User: The target is a mycobacterial PE domain-containing protein: MSENQLAVDPSQLRSSAAQLDALAERLETTLSTHVPGLQVPASGIDEVSVRAADTFNSVADGFGADAGDAARELRKIAAVLRLQANSFGRAEDTNTTTFLA

The starting design is a 94-residue minibinder: SLPGLSPEQRERLARAAERFAEKITSRFEAAAAEQAGDVDVRSRIRLLHAAALAESGFVDEAREILREVREDLSPAVRHFYEFFESEVEELASQ

Co-folded model of the target and the binder:
């Protein structure tokens, strides 16, 4: 009798995968959430203010790339969890349908 | 927490979070150093850094940055500070 059957539940694996997908989406949308706080006011159109805005925008672009990389990793883990859930689902179907009438 | 992950998968997730935090910290610190002569722009860069750390689960580090920005807060940056402080504290309560 396997104690692991009580600790592993395909629906839990699918729920964890969905949570990782949601986290990946939140990372990718971080900039749109914080853009109002990122902008440099254009109240003074001088060369220093323009260069500062360019520096800030370059940082925001680099952050977007880093967030995309992190989100991709999270989605890979989520995909593995779904494959594991499918495997457990097949094992459960095999055990229950063949003999337990 | 995320039930059903193996220890290996949990470690991979933790490493992904740490790599992201390291990359964004390196990027934001370099940009802030480039703007050492402009406290207002540097403060905006640091506020984004705090928000990004909080989104990644590093709330204590985000609060430390907020405290440092508050010590040198100018009127030009005040509403940005209040916006980001609100965002960090909202994430902390989640």

Where does it sit?

Advisor: Along the target's helices, over a hydrophobic strip that includes Leu20, Leu27, Val59, Phe63 and Ile77, bordered by Asp66 and Glu73. All structures and binding effects here are model predictions, not experimental findings.

User: Does R27V make this a better binder?

Advisor: No, a far worse one is predicted. In the binder's first helix, Arg27 lies against target Val59 and Gly62 and forms a salt bridge with Asp66. Valine is shorter and uncharged, but this design has no reliable pose, so contacts cannot establish the cause. Arg27 stays.

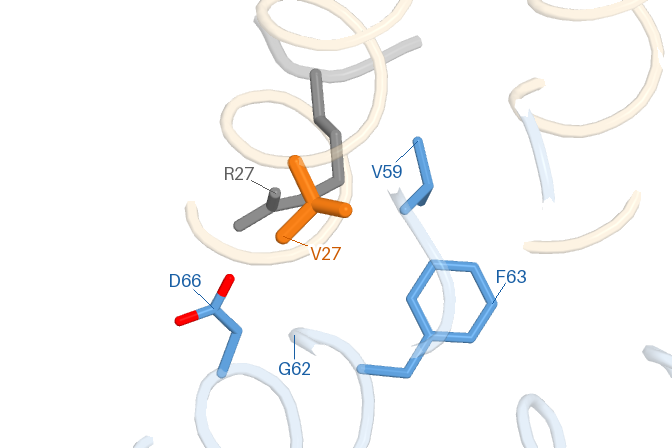
R27V beside target Val59, Gly62 and Asp66, with the old side chain gray, the new one orange and target residues blue. Here and below, any dashes link polar atoms that lie close in one sampled model; the text counts only contacts that most of the models share.

User: Does A16T render the binder less effective?

Advisor: No, it is predicted to be more effective, and becomes the current lead. Ala16, in the binder's first helix, touches target Glu73, while threonine also reaches Ala70. The larger side chain probably fills spare room. Elsewhere, binder Asp38 gains a salt bridge with target Arg51.

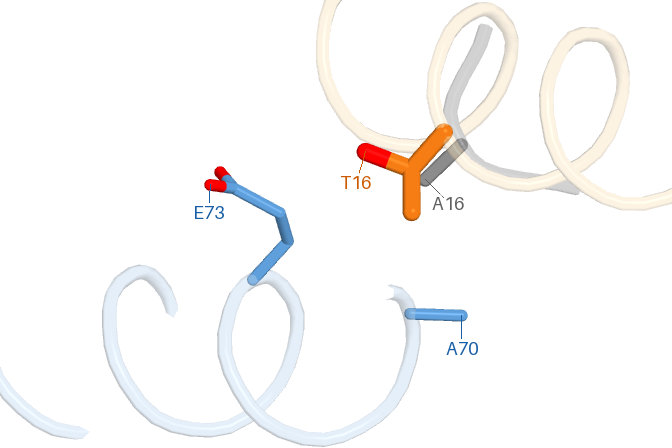
A16T beside target Ala70 and Glu73.

User: What's the likely effect of L13A, D40N and L48A together?

Advisor: Likely a loss in binding, so none is kept. Binder Leu13 rests on target Leu20 and Ile77, whereas alanine only grazes Ile77. In the second helix, D40N loosens contact with target Val48, and L48A trades target Val35 for Gly37 and Phe56. Lost hydrophobic bulk may be responsible, though no mutation is isolated.

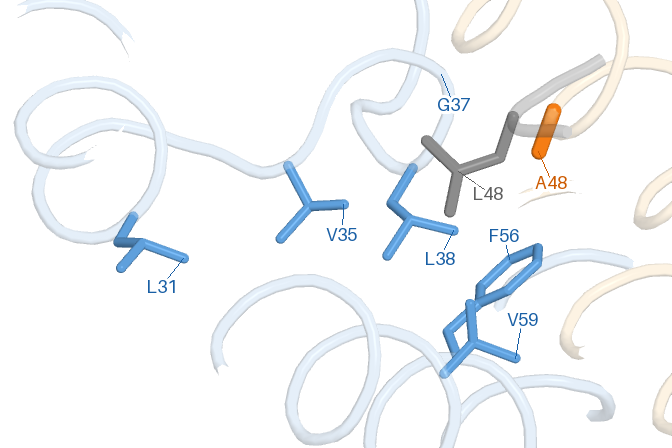
L48A among target Val35, Gly37 and Phe56.

User: I only have budget for variants that improve binding. Does F20I qualify?

Advisor: It doesn't; predicted binding goes down. Binder Phe20, in the first helix, spans target Phe63, Asp66, Ala67 and Ala70. Isoleucine picks up target Leu27 but leaves Asp66 and Ala67, and binder Lys23 loses its salt bridge to target Asp69. A broad ring seems to cover this alanine-lined patch better.

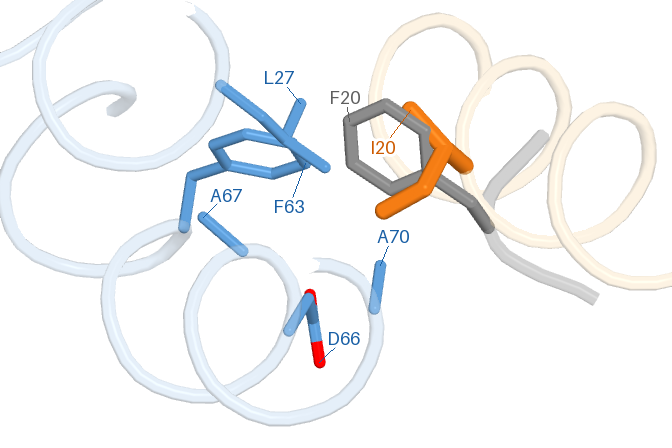
F20I among target Leu27, Phe63, Asp66, Ala67 and Ala70.

User: Does Q35K undermine what the current lead already does well?

Advisor: No, it keeps pace in the predictions, without replacing the lead. Binder Gln35 hydrogen-bonds to target Thr55, which lysine only brushes. That bond appears to contribute little.

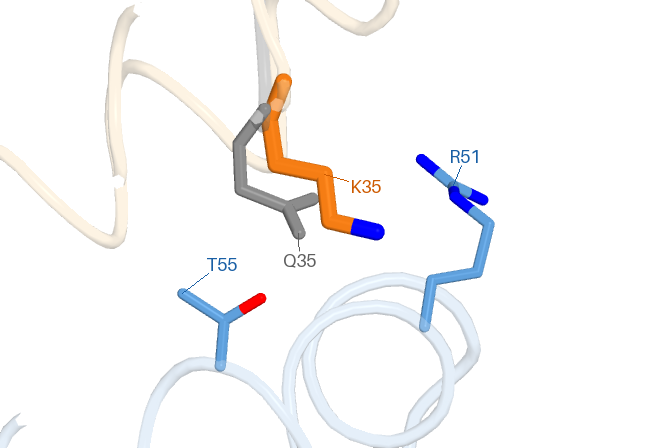
Q35K near target Arg51 and Thr55.

User: Are L2Q, R12N and I45Y together expected to increase affinity?

Advisor: No; a large decrease is expected. In the current lead, binder Leu2 nestles against target Ser16, Gln19 and Leu20. Binder Arg12 pairs with target Glu73 and touches Ile77, while binder Ile45 meets target Thr55 and Phe56. The mutations add polarity, remove a charge and add bulk, respectively. Any could matter, and the design cannot be placed confidently enough to show new contacts.

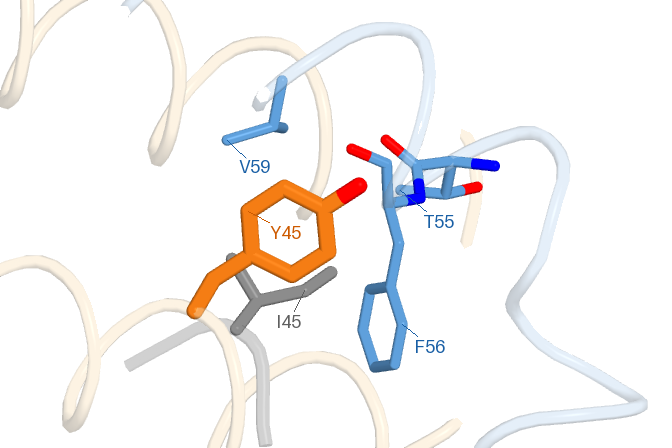
I45Y, laid onto the earlier design's pose, near target Thr55, Phe56 and Val59.

User: Does L2K alone make a better binder?

Advisor: No, a far worse one in the predictions. Leu2, in the binder's opening loop, covers target Ser16, Gln19 and Leu20, and with lysine no dependable pose emerges. Leucine may anchor this end through nonpolar packing, for which a charged side chain is poorly suited.

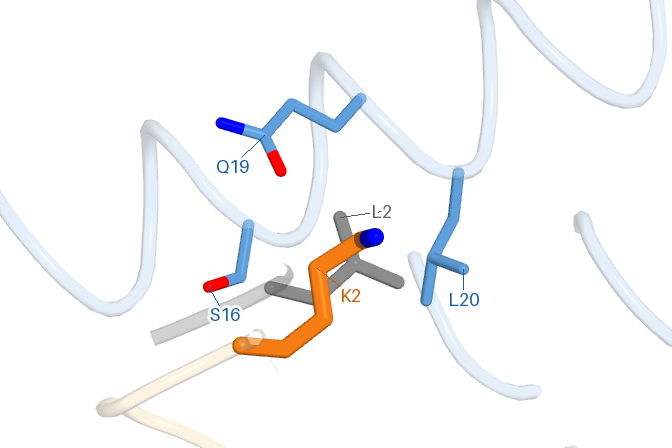
L2K beside target Ser16, Gln19 and Leu20.

User: Do A17L, I24V and F83E together render the binder less effective?

Advisor: No, more effective as modelled, and all three join A16T in the current lead. Binder Ala17 has no steady contact, but leucine reaches target Leu23. I24V preserves contact with target Phe63. In the fourth helix, F83E gives up target Pro36 without finding a stable partner. Extending the hydrophobic face with Leu17 is a plausible explanation, but the credit belongs to the set.

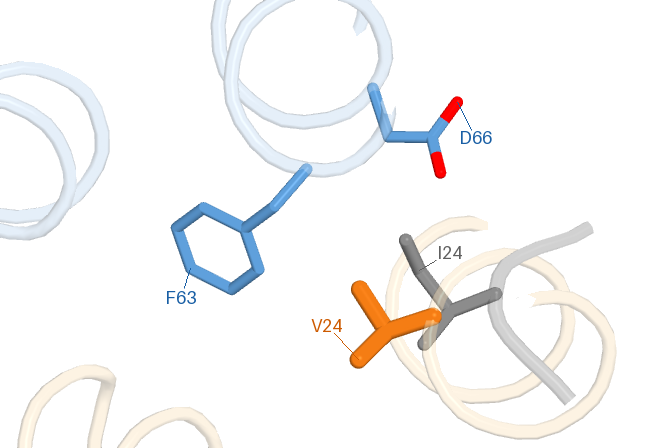
I24V beside target Phe63 and Asp66.

User: What's the likely effect of P3S?

Advisor: Likely no real change, so proline stays. Pro3, in the binder's opening loop, hydrogen-bonds through its backbone to target Ser16. Serine keeps that bond and adds contact with target Gln12. A backbone interaction probably depends little on the side chain.

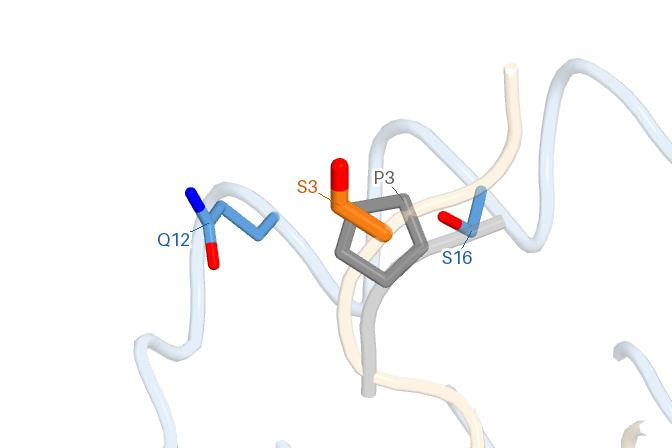
P3S beside target Gln12 and Ser16.

User: Does A31Y qualify for my improvements-only budget?

Advisor: It doesn't; predicted binding is flat. Binder Ala31, in the first helix, hardly reaches target Thr55 and Val59. Tyrosine lies against target Ser58 and Val59 and hydrogen-bonds to the Ser58 backbone. However, binder Arg27 loses its bond to the backbone of target Gly62, so gains and losses may cancel.

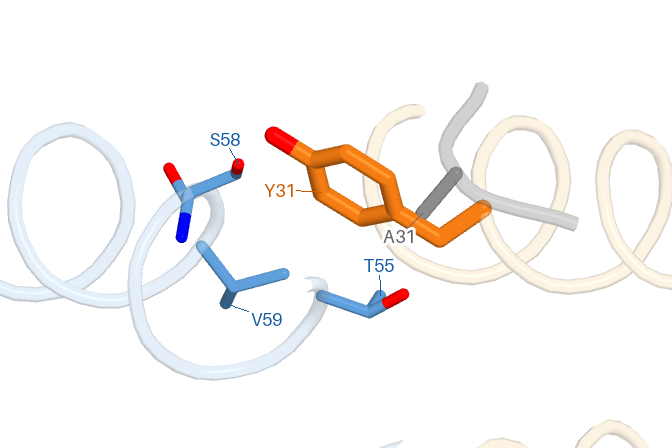
A31Y near target Thr55, Ser58 and Val59.

User: Does F84I undermine what the current lead does well?

Advisor: No, it is predicted to build on it, and this design becomes the current lead. Phe84, in the binder's fourth helix, has no steady contact at this stage, whereas isoleucine settles against target His34. Binder Phe80 and Glu87 also engage that histidine, and binder Glu55 meets target Arg26, although binder Arg44 loses target Leu38 and Phe56. The smaller side chain may let the helix seat better.

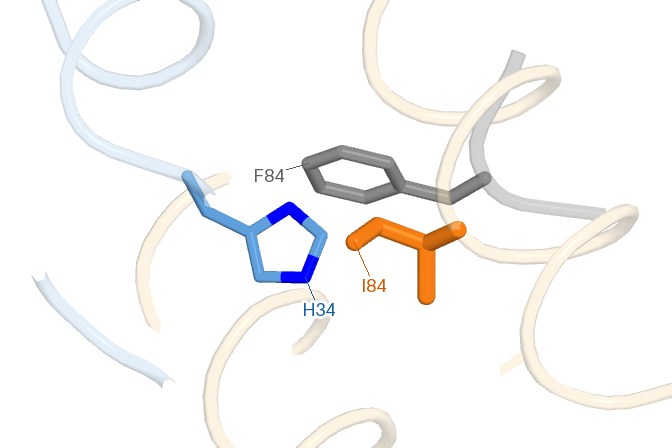
F84I beside target His34, with the old binder laid onto the new pose.

User: Are L2F, F20D and E83L together expected to increase affinity?

Advisor: No; a decrease is expected, and none is kept. L2F retains target Gln19 and Leu20 but drops Ser16, while binder position 83 stays marginal. F20D shrinks a broad contact with target Leu27, Phe63, Asp66, Ala67 and Ala70 to Ala70 alone. A carboxylate on this largely nonpolar patch, near target Asp66, is the likeliest culprit, though this design does not isolate it.

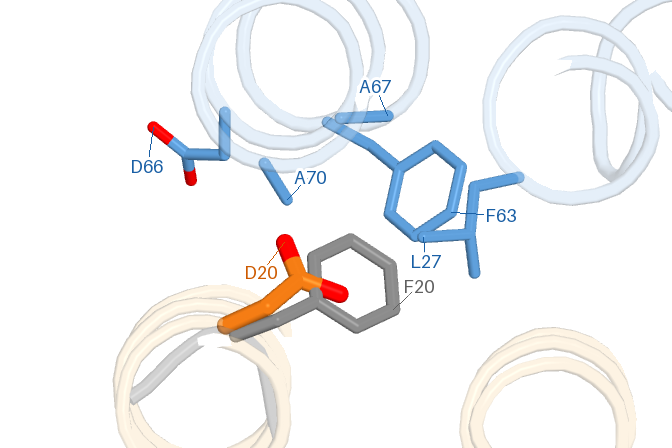
F20D among target Leu27, Phe63, Asp66, Ala67 and Ala70.

User: Does P3L make this a better binder?

Advisor: No, it is predicted to be about the same. Like binder Pro3, leucine touches target Gln12 and makes the backbone bond to Ser16. Together with P3S, this suggests a tolerant position.

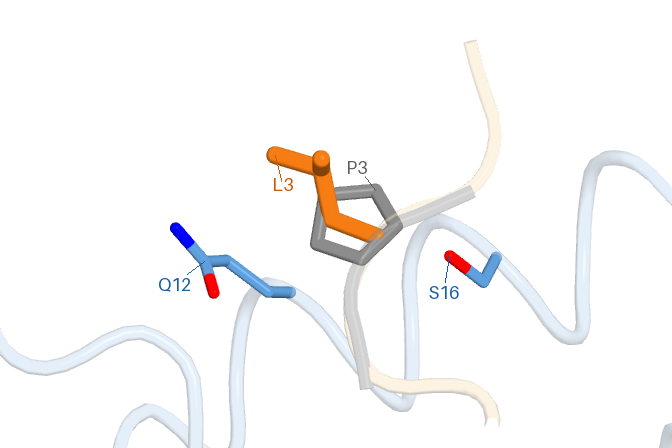
P3L beside target Gln12 and Ser16.

User: Does R27I render the binder less effective?

Advisor: No; about equally effective as modelled. Isoleucine keeps the packing of binder Arg27 against target Val59 and Gly62 but loses the Asp66 salt bridge, which therefore seems dispensable here. The similar valine fares far worse in the starting design. Isoleucine's extra carbon or the lead's other mutations might account for that, but the contacts don't settle it.

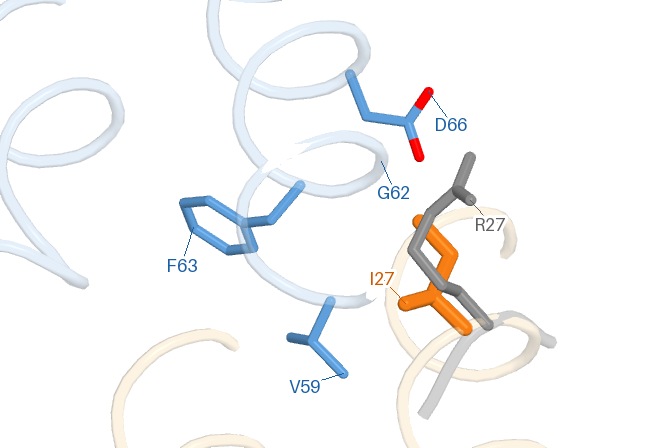
R27I beside target Val59, Gly62 and Asp66.

User: What's the likely effect of R27H?

Advisor: Likely no real change, so binder Arg27 stays. Histidine gives up target Val59, remains against Gly62, and hydrogen-bonds to both the Gly62 backbone and Asp66. These polar contacts may make up for what arginine provides.

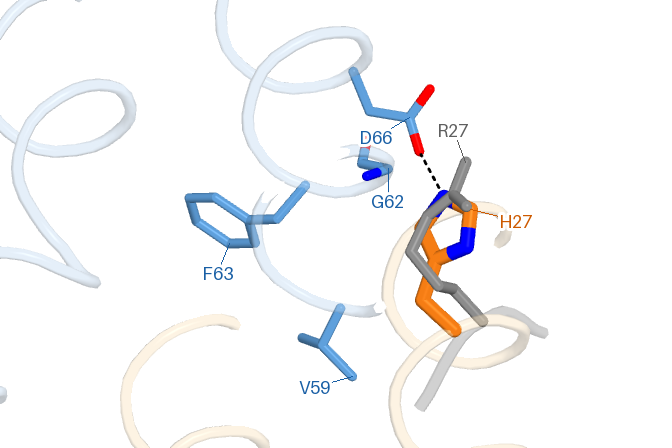
R27H beside target Val59, Gly62 and Asp66.

User: On the same budget, does E83Q qualify?

Advisor: It doesn't; computed binding is flat. Both glutamate and glutamine at binder position 83 merely skim target Thr33 and His34, so the charge appears unimportant. New contacts elsewhere, including binder Leu17 with target Leu74, bring no clear benefit.

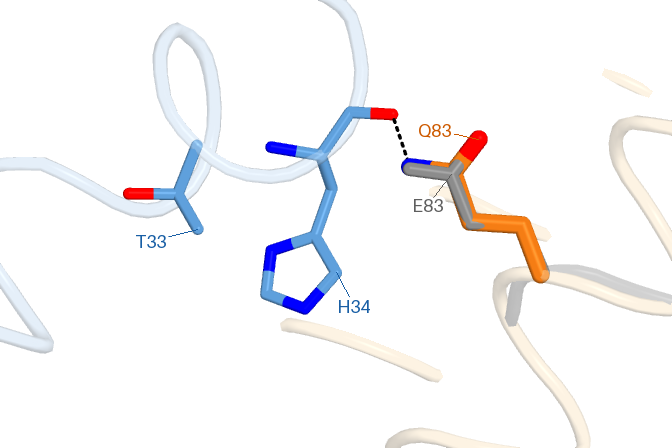
E83Q near target Thr33 and His34.

User: Which design comes out best overall?

Advisor: The one carrying A16T, A17L, I24V, F83E and F84I. It is predicted to bind far better than the start, with a confidently modelled interface. Its sequence is: SLPGLSPEQRERLARTLERFAEKVTSRFEAAAAEQAGDVDVRSRIRLLHAAALAESGFVDEAREILREVREDLSPAVRHFYEEIESEVEELASQ

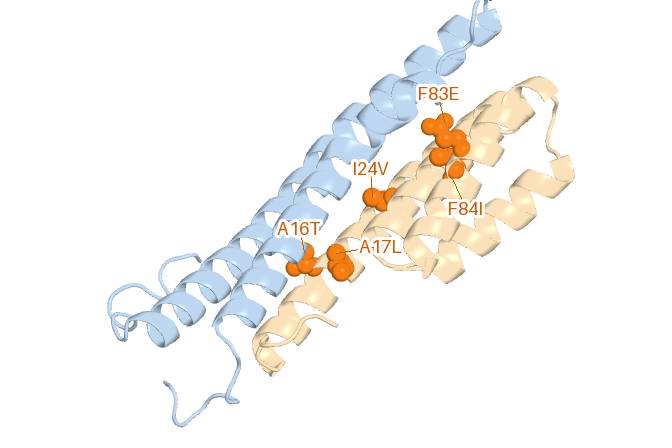
The whole final complex, with the target pale blue, the binder pale orange and side chains that differ from the start as orange spheres.

User: What does this target want from a binder?

Advisor: The predictions favor a long hydrophobic face with well-fitted side chains. On the binder, that means Leu2 against target Leu20, an aromatic Phe20 across the patch from target Phe63 to Ala70, threonine over alanine at 16, and isoleucine over phenylalanine at 84, beside target His34. Leucines at binder positions 13, 17 and 48 also look useful, though that evidence comes from combined mutations.

Binder positions 3, 31, 35 and 83 tolerate the single mutations tried, and extra contacts there need not improve predicted binding. Position 27 accepts arginine, isoleucine or histidine in the best design. The predictions argue against lysine at 2, a smaller or acidic residue at 20, trimming the interface leucines to alanine and, at least in the starting design, valine at 27.